The target is the Surface-adhesin protein E-like domain-containing protein from Melioribacter.

Target sequence: MLILVYIIQIILPLFQSDSENWVPVENYREGKLYVDASSLKKFDDDYYVWVLEEHDPPVKIESIDKKIYKTKTYFVINKPSKRYSIIQIIFYDINNNVLKSYSYNISEQVKYTSPILEGSKIESVMIQCIMLTDVRKPTNN

Starting nanobody, numbered sequentially rather than by an antibody scheme: EVQLVESGGGLVQTGDSLRLSCAASGSTREFLEMAWFRQAPGKQRELVARVLLLGSTEYADFAKVRFTISRDTAKQTVYLQMSSLRPEDTAVYYCAVAGIPYDYWGQGTQVTVSS

All structures and binding effects here are computed predictions, not experimental measurements.

The first candidate combines E33V in CDR1 with R50I in CDR2, and predicted affinity falls sharply. In the starting nanobody, Glu33 hydrogen-bonds to the target's Tyr84 and Ser114, and Arg50 to the backbone of target Pro115. Valine and isoleucine side chains cannot make these bonds, which may explain why no reliable binding arrangement emerges.

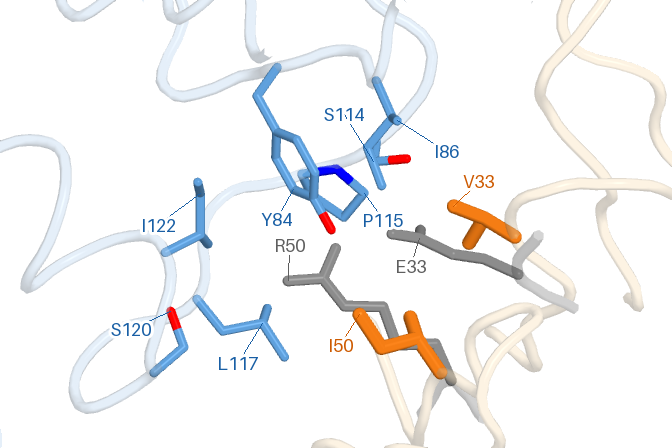
R50I and E33V near target Tyr84, Ser114 and Pro115, with old side chains gray, new ones orange and target residues blue. Only one of the repeated predictions is pictured each time, with dashes for its possible hydrogen bonds; the text goes by what most predictions agree on, which may be fewer bonds.

Pairing R50Y with L52F in CDR2 is predicted to diminish binding greatly. Binder Leu52 has no consistent target contact to lose, but tyrosine may be unable to reproduce Arg50's backbone bond. With no dependable model of the complex, crowding by phenylalanine also remains possible.

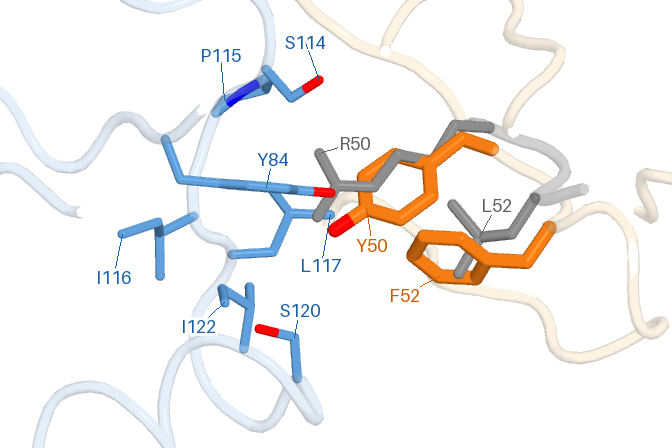
R50Y and L52F beside target Tyr84, Pro115 and Leu117.

With E58R in CDR2 and Y102W and D103G in CDR3, predicted affinity drops steeply. The binder's Glu58 and Tyr102 only graze the target, whereas its Asp103 rests against target Thr113. Glycine removes that side chain and may loosen the loop, though the candidate's placement is too uncertain to tell.

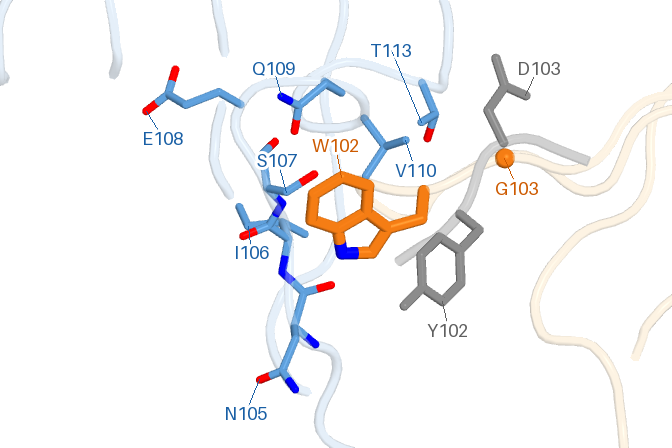
Y102W and D103G overlaid on the earlier complex, near target Val110 and Thr113.

The next candidate carries R29Q, E58F and P101I, one in each CDR, and predicted affinity falls a long way. None of the original residues makes more than a glancing contact, and no credible new complex forms, so contacts do not explain the loss.

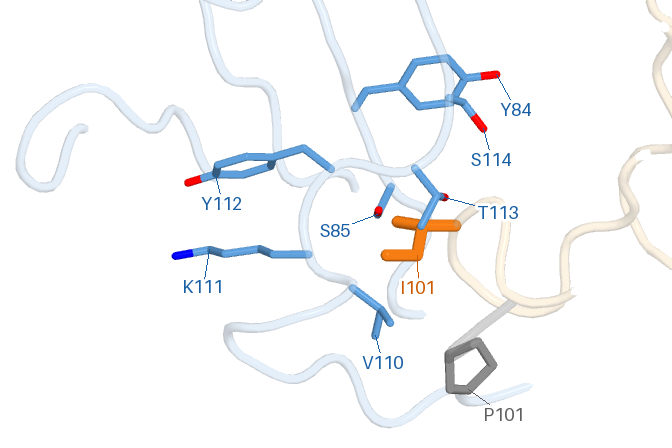
P101I overlaid on the earlier complex, near target Val110, Tyr112 and Thr113.

E30P in CDR1 and A98K in CDR3 together leave predicted affinity about the same. Neither position had a steady contact before. Now Pro30 lies against target Tyr102 and bonds through its backbone to target Tyr104, while binder Arg29 bonds to the backbone of target Ser103. Lys98 meets target Thr113 and Ser114 but also approaches the positively charged target Arg83, and repulsion may offset the gains. Neither substitution is kept.

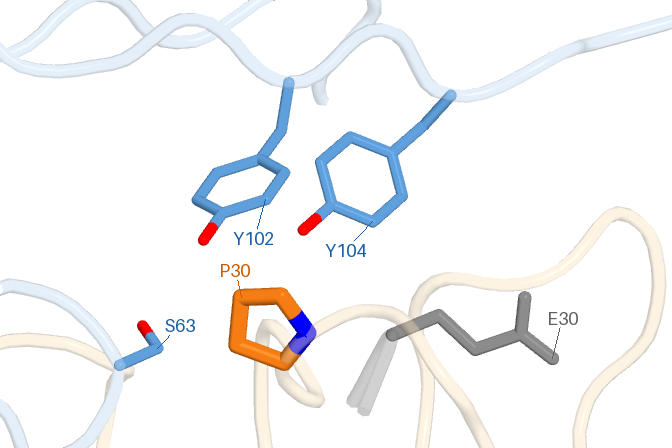
E30P with target Ser63, Tyr102 and Tyr104.

Combining L52A in CDR2 with G99R in CDR3 makes little difference to predicted binding. Position 52 still has no steady partner, and Arg99 gains a backbone hydrogen bond to target Tyr104, which glycine only brushed. Meanwhile, binder Leu32 trades target Ile86 for target Tyr102, and binder Asp103 leaves target Thr113. These exchanges seem to cancel, and the starting design remains the current lead.

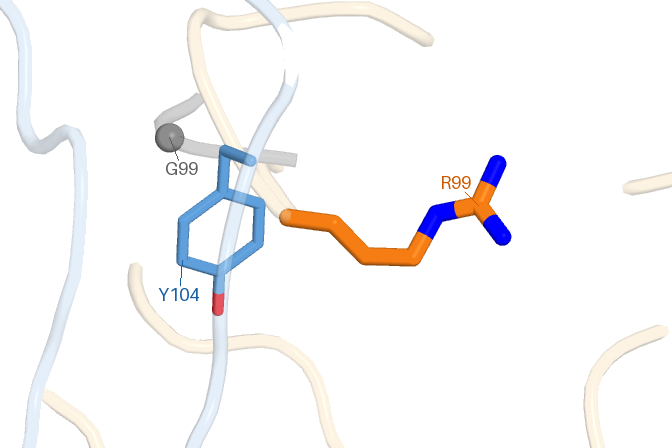
G99R beside target Tyr104, with the earlier binder overlaid on the new pose.

L54K and E58D, both in CDR2, are predicted to diminish binding severely. Leu54 sits in a hydrophobic patch formed by the target's Val59, Ile61 and Phe91. Burying a charged lysine there would probably be costly, although no trustworthy structure shows this and shortening Glu58 may contribute.

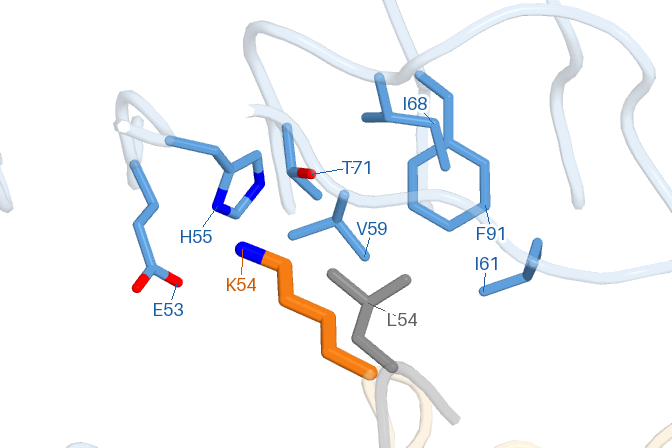
L54K overlaid on the earlier complex, among target Val59, Ile61 and Phe91.

When E33Q accompanies L54A, predicted affinity again falls far below the current lead's. Alanine is probably too short to fill leucine's place in the hydrophobic patch, while glutamine keeps Glu33's length but loses its charge. Either could explain why the nanobody finds no settled position.

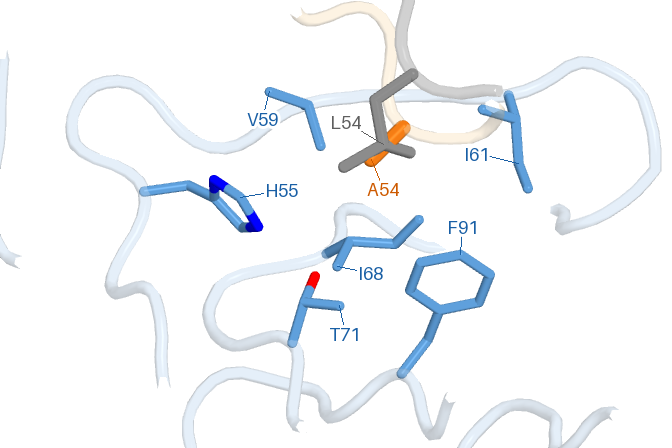
L54A with target His55, Val59, Ile61 and Phe91.

For Y59Q in CDR2 with G99A in CDR3, predicted affinity holds roughly steady. Before and after, these positions only skim target Leu117 and Tyr104, respectively. Binder Asp103 again loses its packing against target Thr113, suggesting that this contact is dispensable. The current lead is unchanged.

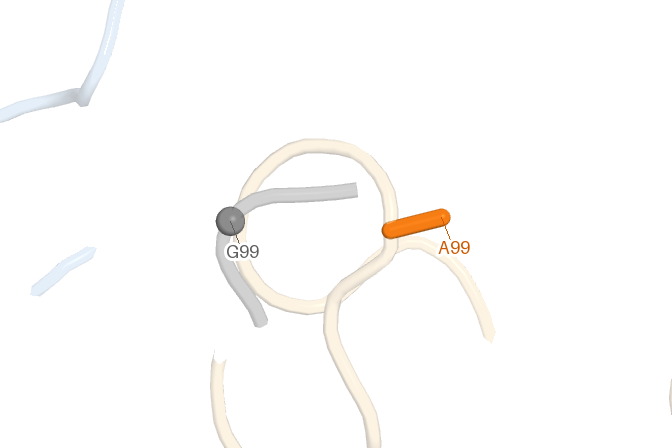
G99A, with the earlier binder overlaid on the new pose and no target residue near enough to draw.

A candidate bearing L32G, R50Y and Y59W shows a large fall in predicted affinity. Leu32, in CDR1, nestles against target Ile86, Ile89 and Tyr104, and glycine has no side chain to cover this nonpolar surface. Arg50 and the peripheral Tyr59 change too, and without a reliable complex the effects cannot be separated.

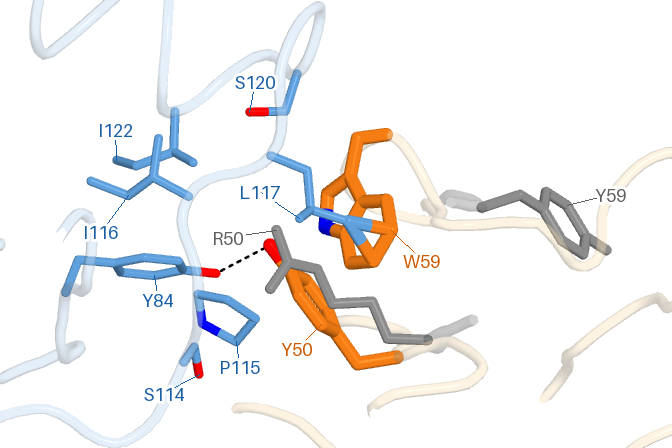
R50Y and Y59W near target Pro115, Leu117 and Ser120.

Together, E33I and Y102M are expected to diminish binding greatly. The binder's Tyr102 has only a faint contact with target Val110, so replacing the acidic, hydrogen-bonding Glu33 with a hydrocarbon is the likelier cause, though no clear bound structure supports the inference.

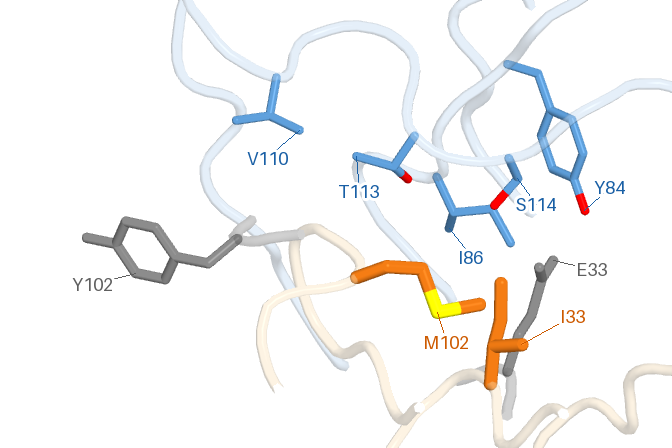
E33I and Y102M with target Tyr84, Val110 and Ser114.

Introducing E30I, R50L and L53V sends predicted affinity steeply down. Glu30 has no regular partner, but leucine cannot replace Arg50's hydrogen bond, and valine may fall short of target Phe91, which Leu53 contacts. Like the earlier candidates lacking Arg50, this one cannot be placed convincingly.

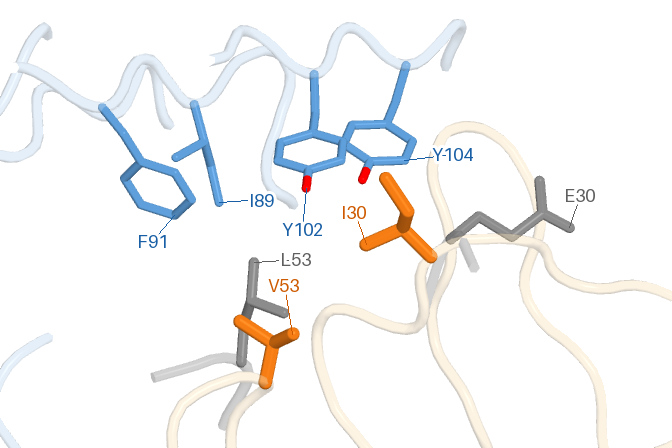
E30I and L53V overlaid on the earlier complex, near target Phe91, Tyr102 and Tyr104.

With L32Y and D103R, predicted affinity rises, and this candidate becomes the current lead. Tyr32 keeps leucine's packing against target Ile86 and Tyr104, though not Ile89, and adds hydrogen bonds to the target's Ile86 backbone and Thr113. Arg103 still rests on Thr113 and now bonds to its backbone and to target Ser114. Binder Glu30 and Leu53 also gain contact with target Tyr102. Both new side chains combine packing with polar bonds, plausibly suiting this mixed surface, but neither can be credited alone.

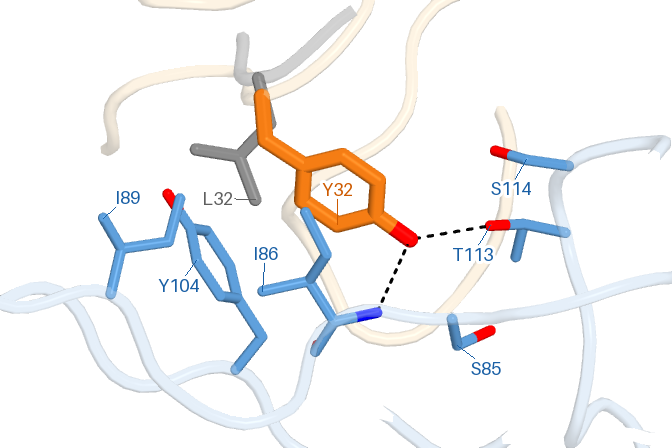
L32Y among target Ile86, Tyr104 and Thr113.

Applied to this new lead, the CDR3 substitutions G99V, Y102N and R103A make predicted affinity fall sharply. Alanine loses Arg103's bonds, asparagine loses the packing that binder Tyr102 now makes with target Val110, and Val99 finds no steady partner. Binder Ile100 gains contact with target Tyr104, while binder Leu53 loses target Tyr102. Stripping away so much of CDR3's contact probably explains the result.

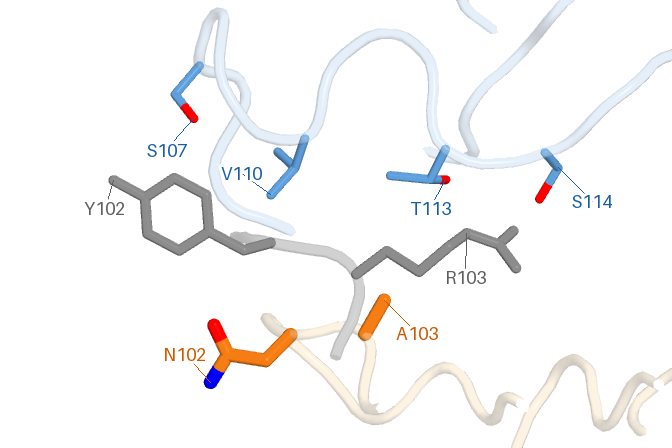
R103A and Y102N near target Val110, Thr113 and Ser114.

Adding E33D, L53I and Y59R to the current lead is predicted to boost binding, and all three are kept. The new side chains make only light contact: Asp33 loses glutamate's bond to target Ser114, Ile53 gives up leucine's packing against target Phe91 and Tyr102, and Arg59 skims target Leu117 as tyrosine did. However, the nanobody shifts. Its Gly99 backbone now bonds to the target's Ile86 backbone and Ser114, and its Ile100 meets target Tyr104, while its Glu30 and Tyr32 lose their packing. The benefit may therefore come indirectly, from reseating CDR3.

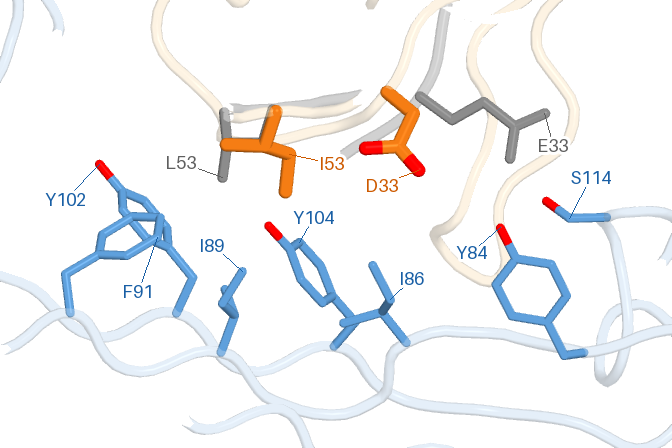
L53I and E33D with target Tyr84, Ile86 and Phe91.

This last candidate is the best overall. It carries L32Y, E33D, L53I, Y59R and D103R, with a confidently modelled interface and predicted affinity far above the starting design's.

Final sequence: EVQLVESGGGLVQTGDSLRLSCAASGSTREFYDMAWFRQAPGKQRELVARVLILGSTERADFAKVRFTISRDTAKQTVYLQMSSLRPEDTAVYYCAVAGIPYRYWGQGTQVTVSS

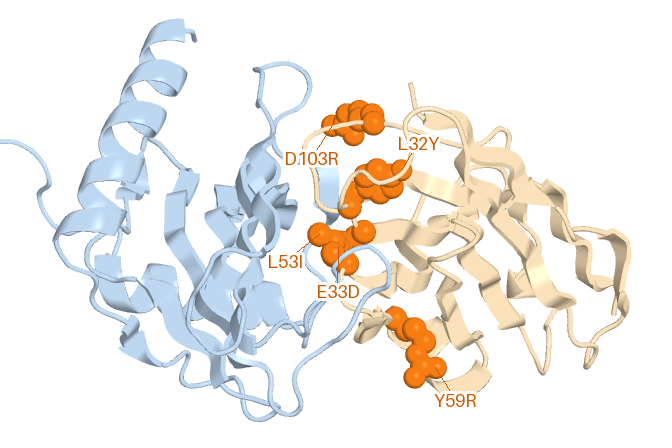
The whole final complex, with the target pale blue, the binder pale orange and the substituted side chains as orange spheres.

The predictions favor a binder that covers this target's nonpolar patches and hydrogen-bonds to its exposed backbone. In the final model, Leu54 fills the target's His55, Val59, Ile61 and Phe91 patch, and the aromatic Phe31 covers target Ile64, Phe91 and Tyr102. The hydrophobic framework residues Phe37 and Leu47 lie against target Pro115, whose backbone accepts a bond from the long Arg50 side chain.

In CDR3, Gly99 supplies backbone bonds, and Ile100, Pro101 and Tyr102 gather around target Tyr104. Arg103, favored jointly with Tyr32, reaches target Val110 and Thr113 despite the nearby target Arg83. Binder position 33 appears to prefer an acidic residue, even without a direct hydrogen bond, while positions 52 and 59 tolerate some variation.

The predictions argue against replacing Arg50, removing the charge at 33, putting a small or charged residue at 54, or cutting 32 or 103 down to a tiny residue. Each warning is an inference, because every candidate changes more than one position.